# Designing a nanobody against an archaeal receiver domain

A loop methionine, lying between a short strand and a helix, is the landmark of this site on an archaeal cyclic-phosphate processing Receiver domain-containing protein. The binder is a 112-residue nanobody. All structures and outcomes here come from prediction, not from experiment.

Target sequence: MKIYLDDTRTCPQGWTLVMSAELAIDMLKQGAVDTISLDHDLGKNKKTGYDVVKWIEKEVATKGFIPPVIKVHTKNPVGRDNILAAIKNIKRLQEN

Starting nanobody: EVQLVESGGGLVQAGGSLRLSCVASGIDVDLYSMAWYRQPPGNERDWVATIYEDAIVYADSVKGRFTVSRDNAKNTLYLQMNSLEPEDTATYYCWDDGHSIWGQGTLVTVSS

The predicted pose of the binder on its target:
């Protein structure tokens, strides 16, 4: 399935809206996610889309986790750069 | 005040069925993603299913046996559990992803 990680109700058709990093990670753990699109900011005092991609990176590195297709839709420029760097690391880990 | 209350748990023999309810107040069950989780005794809480609009996704371990549904008039989320196995023994929780809140849980015990 495709999940859209965002704290707003603006979710593209054919995607499942997930508003928390925790639910996204729980679904990822069970192999239920084929594609994820990440916003960074999910609300005050909440984990971010960066926390999700770092969890994926850790599981790929330590457990050979097969990651989903990872996309980014955040408008936060620092968050976008950080997530893109993590995606690049995940691809490098998969190639080796 | 936002509140989720699960009910319908109990003792059932393997192969049996139960229907769990999650009654919401202070929120609408159809506004955001909602999920069912379960916590087996002595283990971490595991994701069971997510519902968003008409889309429902299940964990592989329950696919084909469990069904999520919603009654918007009663503001209630349901989990129909069929073909229960002892491994389904757990406290079952509903989760409102929009407000990041848990219910208090309802215990399901499946005996062999």
């Amino acid at each position: 399935m495709k999940i859209y990680l965002d704290d707003t109700r603006t979710c593209p058709q054919g995607w499942t809206l997930v508003m928390s990093a925790e639910l996204a990670i729980d679904m990822l753990k069970q192999g239920a996610v084929d594609t994820i699109s990440l916003d960074h900011d999910l609300g005050k005092n909440k984990k971010t889309g960066y926390d999700v991609v770092k969890w994926i990176e850790k599981e790929v590195a330590t457990k050979g986790f097969i990651p989903p297709v990872i996309k980014v839709h955040t408008k936060n420029p620092v968050g976008r750069d950080n997530i893109l760097a993590a995606i690049k690391n995940i691809k490098r880990l998969q190639e080796n | 005040e936002v509140q989720l209350v699960e009910s319908g748990g109990g003792l059932v023999q393997a192969g049996g069925s139960l229907r769990l309810s999650c009654v919401a107040s202070g929120i609408d069950v159809d506004l955001y993603s909602m999920a069912w989780y379960r916590q087996p005794p002595g283990n971490e809480r595991d994701w069971v299913a997510t519902i968003y609009e008409d889309a429902i996704v299940y964990a592989d371990s329950v696919k084909g046996r469990f069904t999520v549904s919603r009654d918007n008039a009663k503001n209630t989320l349901y989990l129909q559990m069929n073909s229960l196995e002892p491994e389904d023994t757990a406290t079952y929780y509903c989760w409102d992803d929009g407000h990041s809140i848990w219910g208090q849980g309802t215990l399901v015990t499946v005996s062999s």

Numbering is sequential along each chain and follows no antibody scheme. The target's M19 and S20 link the strand (T16 to V18) to a helical face bearing L23, D26, M27 and Q30. At the start, the nanobody's CDR1 and CDR2 meet the strand and its neighbours, CDR3 meets the loop, and framework residues Y37 and W47 cover the helix. Every substitution is made in the binder and judged against the working design, the best one so far.

## Step 1: L31I

Under L31I, predicted affinity stays about level. Either side chain at this CDR1 position rests against target R9, so moving the branch point seems to matter little. The working design keeps L31.

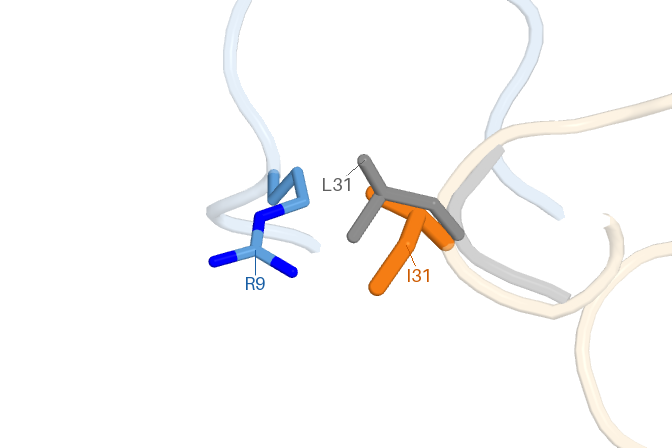
L31I beside target R9, with the old side chain in gray, the new one in orange and the target in blue. Each close-up shows one of several predicted models, with close polar atoms joined by dashes; the description keeps to bonds found in a majority of the models.

## Step 2: W95Y and D97W

Together, W95Y and D97W are predicted to make the binder far less potent, and neither is kept. In CDR3, W95 only grazes target S20 and L23. D97 hydrogen-bonds to the backbone of target M19 and S20 and to the S20 side chain, and also touches L23. The variant has no reliable placement, and the pair alone cannot show which substitution is responsible.

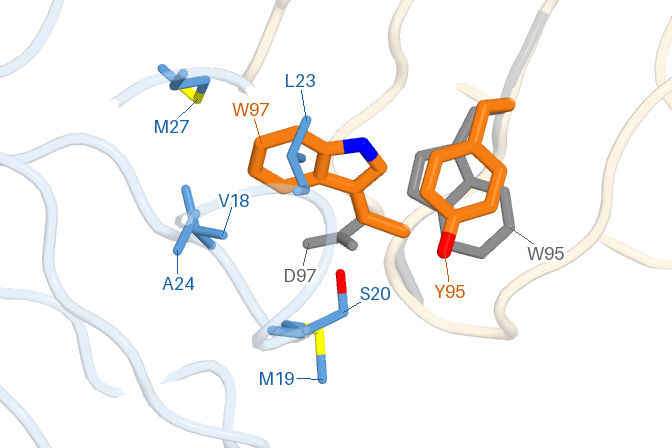
W95Y and D97W, overlaid on the earlier pose, near target M19, S20 and L23.

## Step 3: A35L and D97H

Applied together, A35L and D97H are predicted to be highly detrimental to binding. A35 in CDR1 sits against target L23, where leucine may be crowded, while histidine removes the carboxylate facing the target loop. No convincing complex emerges to separate these explanations, and both substitutions are dropped.

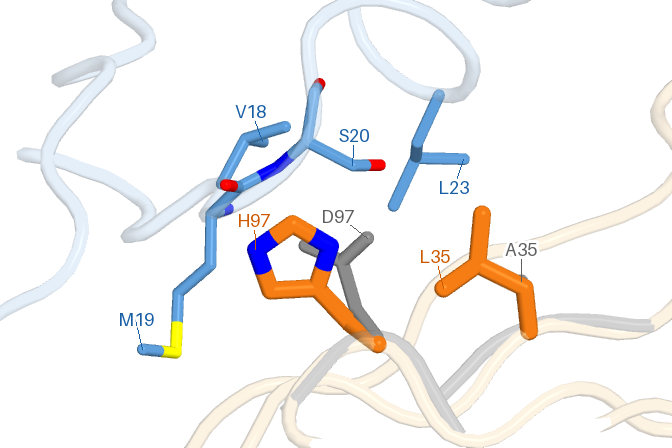
A35L and D97H, overlaid on the earlier pose, near target M19, S20 and L23.

## Step 4: D97W

D97W is now made alone, and the computed outcome is a steep decline, with no settled binding position. It is therefore enough to produce a loss like that in step 2. An indole probably cannot replace a compact hydrogen-bond acceptor beside target M19 and S20, and D97 stays.

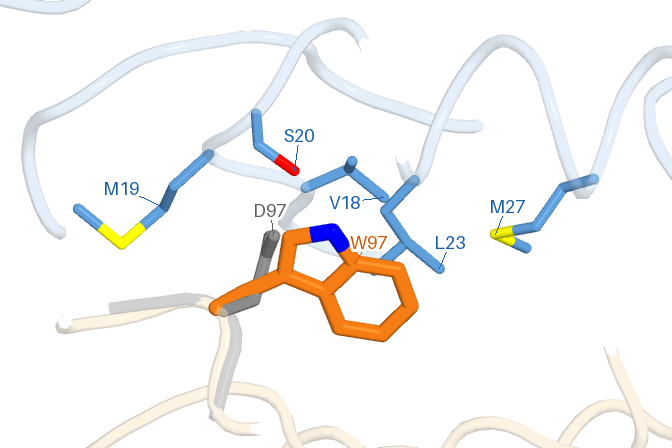
D97W on the earlier pose, facing target M19, S20 and L23.

## Step 5: D97Y

With D97Y present, the binder's hold is expected to loosen greatly. Tyrosine can hydrogen-bond, but its hydroxyl lies beyond a large ring, presumably out of register with the target loop. The variant cannot be placed with confidence and is discarded.

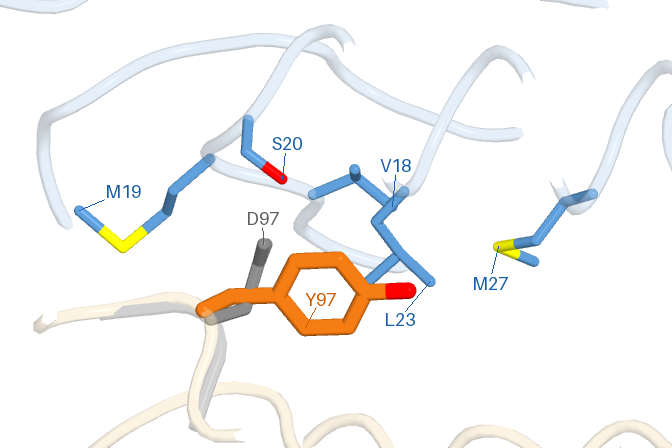
D97Y on the earlier pose, facing target M19, S20 and L23.

## Step 6: Y52E

The Y52E variant is predicted to bind far less tightly than the working design. Y52 in CDR2 lies against L17 on the target strand, and a charged carboxylate is probably a poor partner for that leucine. The variant finds no dependable pose, so tyrosine stays.

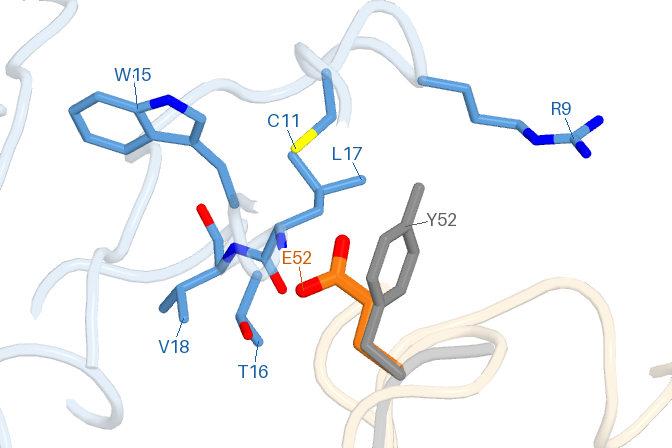
Y52E on the earlier pose, near target R9, W15 and L17.

## Step 7: Y32R

Under Y32R, modelled affinity falls sharply. Y32 in CDR1 lies across target R9 and M19. Arginine would remove that ring and bring a positive charge near R9, a plausible cause, although the variant's geometry is uncertain. It is not kept.

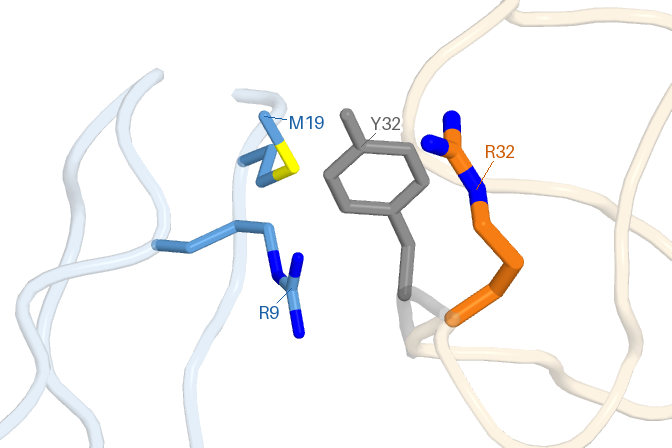
Y32R on the earlier pose, beside target R9 and M19.

## Step 8: D97F

D97F is predicted to leave the binder much less potent, and is set aside. Phenylalanine offers surface for target M19 and L23 but none of aspartate's side-chain hydrogen bonds, and no clear binding mode remains. Hydrophobic bulk seems unable to replace that polar fit.

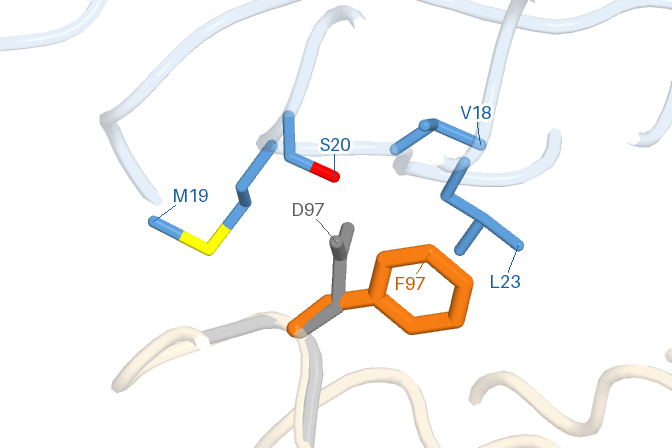
D97F on the earlier pose, near target V18, M19, S20 and L23.

## Step 9: Y52L

Applied to the working design, Y52L is predicted to be strongly detrimental. Leucine might seem a natural partner for target L17, yet the complex becomes poorly defined. Together with Y52E, this suggests that a flat ring matters more than hydrophobicity alone. Y52 remains.

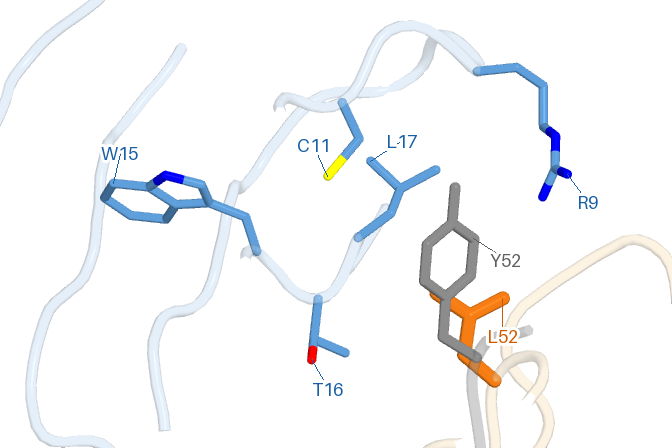
Y52L near target R9, W15 and L17.

## Step 10: V57W

The next substitution is V57W, and the outcome is a large decline in predicted binding. V57 in CDR2 touches target M1. Tryptophan may be too bulky for that space, though there is no trustworthy pose to confirm a clash. Valine is retained.

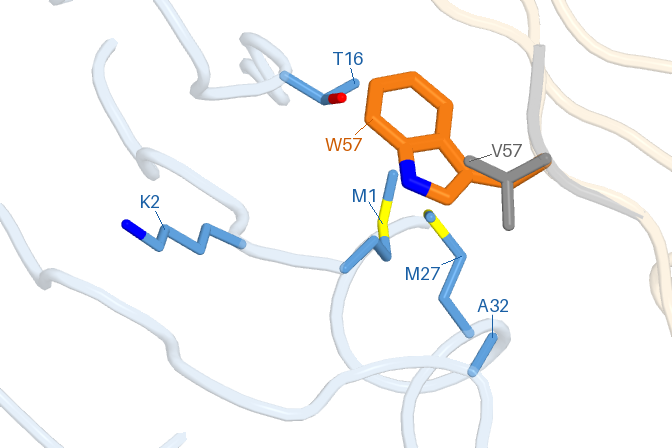
V57W on the earlier pose, among target M1, T16 and M27.

## Step 11: T50V and Y52H

With T50V and Y52H both present, the binder's hold is expected to tighten greatly, and the pair enters the working design. In CDR2, V50 keeps threonine's contact with target M27 and adds L23, exchanging a hydroxyl for a methyl beside nonpolar side chains. H52 keeps a ring against target L17 and hydrogen-bonds to the backbone of R9. Either substitution could supply the gain.

Elsewhere, binder D46 hydrogen-bonds to target Q30, while binder W47 reaches target M1 and bonds to the D26 backbone. Binder L31 leaves target R9, and W47 leaves target A32.

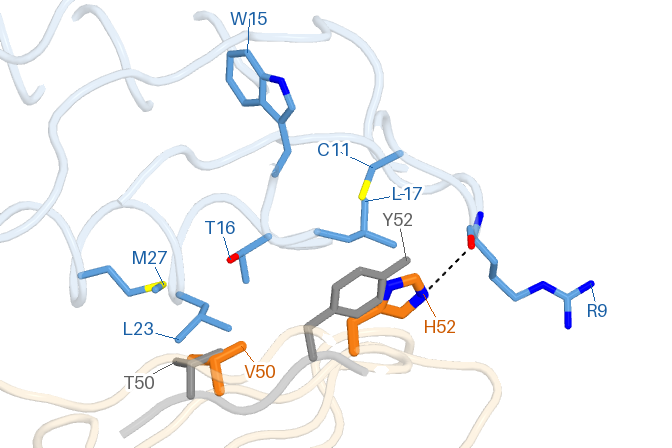
T50V and Y52H with target R9, L17, L23 and M27.

## Step 12: D97E

The D97E variant is predicted to bind far less tightly than the new working design. Glutamate preserves both the charge and aspartate's contacts, and binder W95 now meets target L23. However, binder Y32 loses target R9 and M19, and binder S33 loses its hydrogen bond to the target L17 backbone. The extra methylene may satisfy the loop at the cost of displacing CDR1. D97 stays.

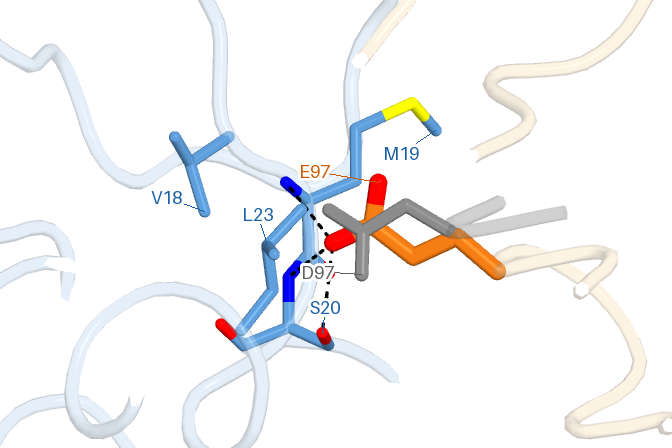
D97E facing target V18, M19, S20 and L23.

## Step 13: S100G

Under S100G, computed affinity hardly moves. S100 in CDR3 only brushes target K46, as does glycine, so the hydroxyl appears to contribute little. Binder V57 loses contact with target T16 without evident cost. The working design is unchanged.

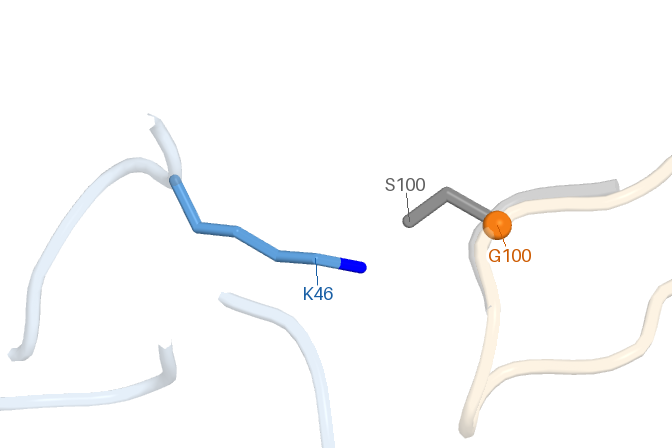
S100G beside target K46.

## Step 14: S33E

S33E is predicted to render the binder far less potent. S33 in CDR1 hydrogen-bonds to the target L17 backbone and nestles against M19. Glutamate lacks the hydroxyl and is probably too long for so close an approach. The variant has no reliable placement and is dropped.

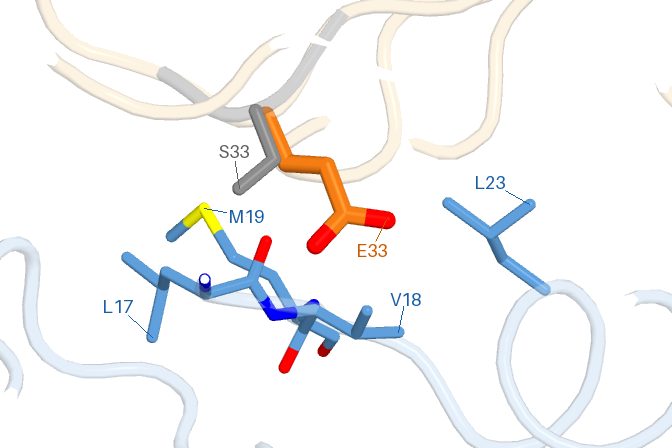
S33E on the earlier pose, near target L17, V18 and M19.

## Step 15: G98K

Applied to this binder, G98K is predicted to be beneficial, and it is carried forward. The backbone at this CDR3 position already hydrogen-bonds to target K46. Lysine preserves that bond, lies against target M19 and bonds to the backbone of target D7. Its hydrocarbon stem and terminal amine plausibly use surface that glycine cannot reach.

Binder A35 and W47 also gain contact with target L23. W47 returns to target A32 while giving up M1 and its bond to the D26 backbone, and binder D46 loses its bond to target Q30.

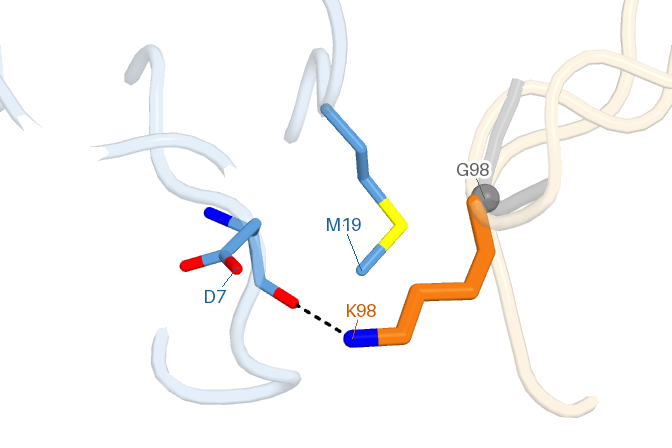
G98K with target D7 and M19.

## Step 16: A55P and S100T

A55P and S100T are made together, with essentially no change in predicted binding. In CDR2, proline loses alanine's contact with target T16, while T100 merely skims target S20, E22 and K46. Binder D46 gains target Q30, W47 trades target L23 and A32 for M1, and binder V57 leaves target M27. The effects may be small or may cancel. Neither substitution is kept.

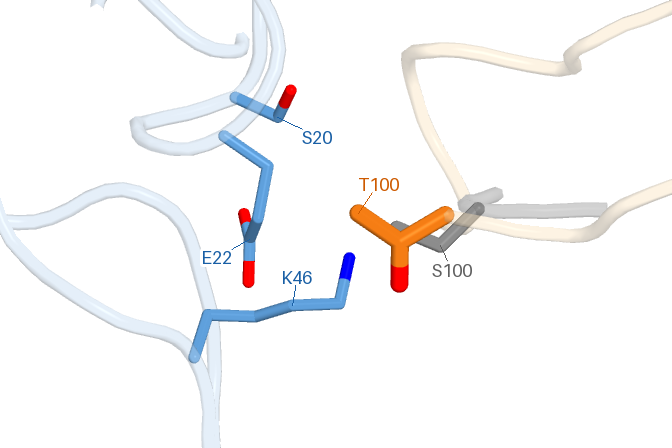
S100T near target S20, E22 and K46.

## Step 17: S100L

With S100L in place, the binder's hold is expected to tighten, and leucine joins the working design. Where serine scarcely reaches target K46, leucine settles against it. The likely benefit is nonpolar contact with the lysine's hydrocarbon stem, which glycine and threonine seem too short to provide.

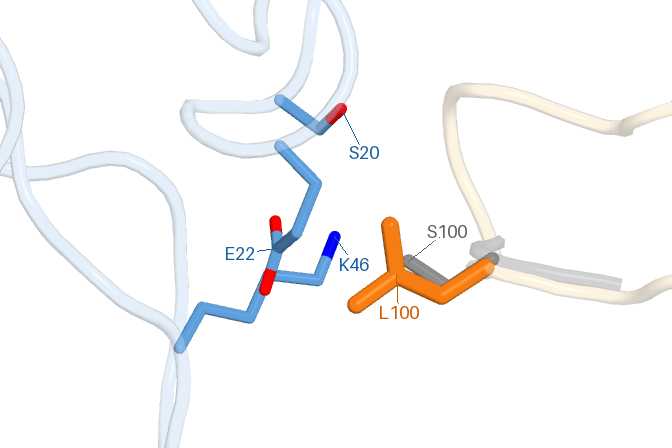
S100L near target S20, E22 and K46.

## Step 18: S33M and A55Q

The variant with S33M and A55Q is predicted to bind far less tightly, and is discarded. Methionine cannot reproduce serine's hydrogen bond to the target L17 backbone, and glutamine adds bulk where A55 meets target T16. Step 14 makes position 33 a suspect, but neither substitution is tested alone and the pose is unresolved.

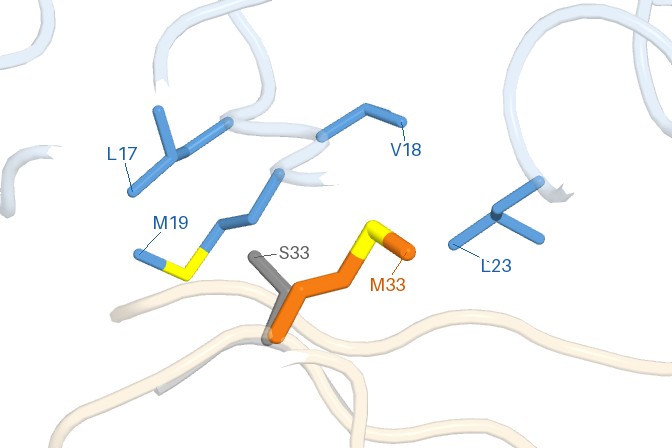
S33M on the earlier pose, near target L17, V18 and M19.

## Step 19: D97K

Under D97K, predicted affinity drops steeply, and no credible pose remains. Lysine reverses the charge and puts a long hydrogen-bond donor where a short acceptor meets target M19 and S20, probably a mismatch in both reach and chemistry. Aspartate is retained.

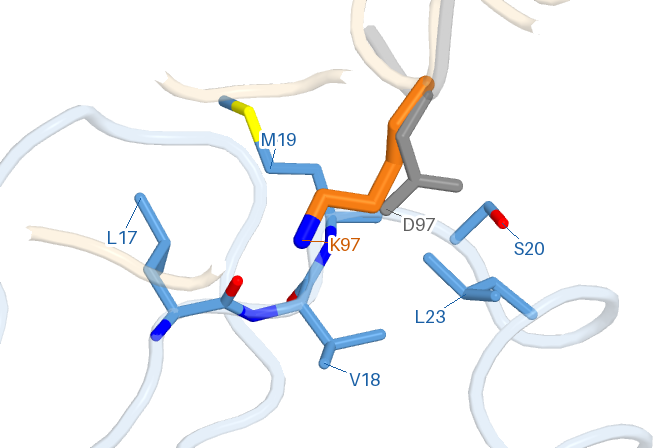
D97K on the earlier pose, facing target M19, S20 and L23.

## The final design

The best design is that of step 17. It carries T50V, Y52H, G98K and S100L, has a confidently modelled interface and is predicted to bind far better than the starting nanobody.

Final sequence: EVQLVESGGGLVQAGGSLRLSCVASGIDVDLYSMAWYRQPPGNERDWVAVIHEDAIVYADSVKGRFTVSRDNAKNTLYLQMNSLEPEDTATYYCWDDKHLIWGQGTLVTVSS

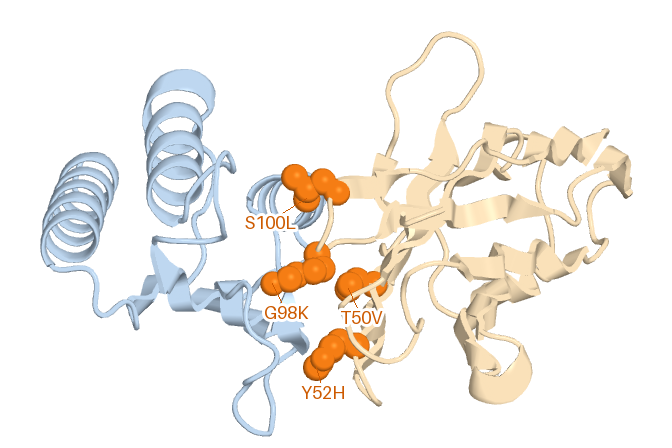
The final complex, with the target in pale blue, the binder in pale orange and side chains that differ from the start as orange spheres.

## What this target wants

At the target's M19 and S20 loop, the predictions favor aspartate at binder position 97. Aromatic residues, lysine and even glutamate fare much worse. Along the target strand, they favor a small hydroxyl at binder position 33 and a ring at 52, with binder Y32 covering target R9 and M19.

Against the target helix, the favored design uses compact nonpolar side chains at 35, 50 and 57 beside framework Y37 and W47, although those two aromatics are never varied and V50 is only assessed with H52. In CDR3, longer side chains help at 98 and 100. K98 crosses target M19 and forms a salt bridge with target D7 in the final model, while L100 rests on target K46.

The predictions argue against replacing D97, lengthening S33, removing the ring at 52, and placing arginine at 32 or tryptophan at 57.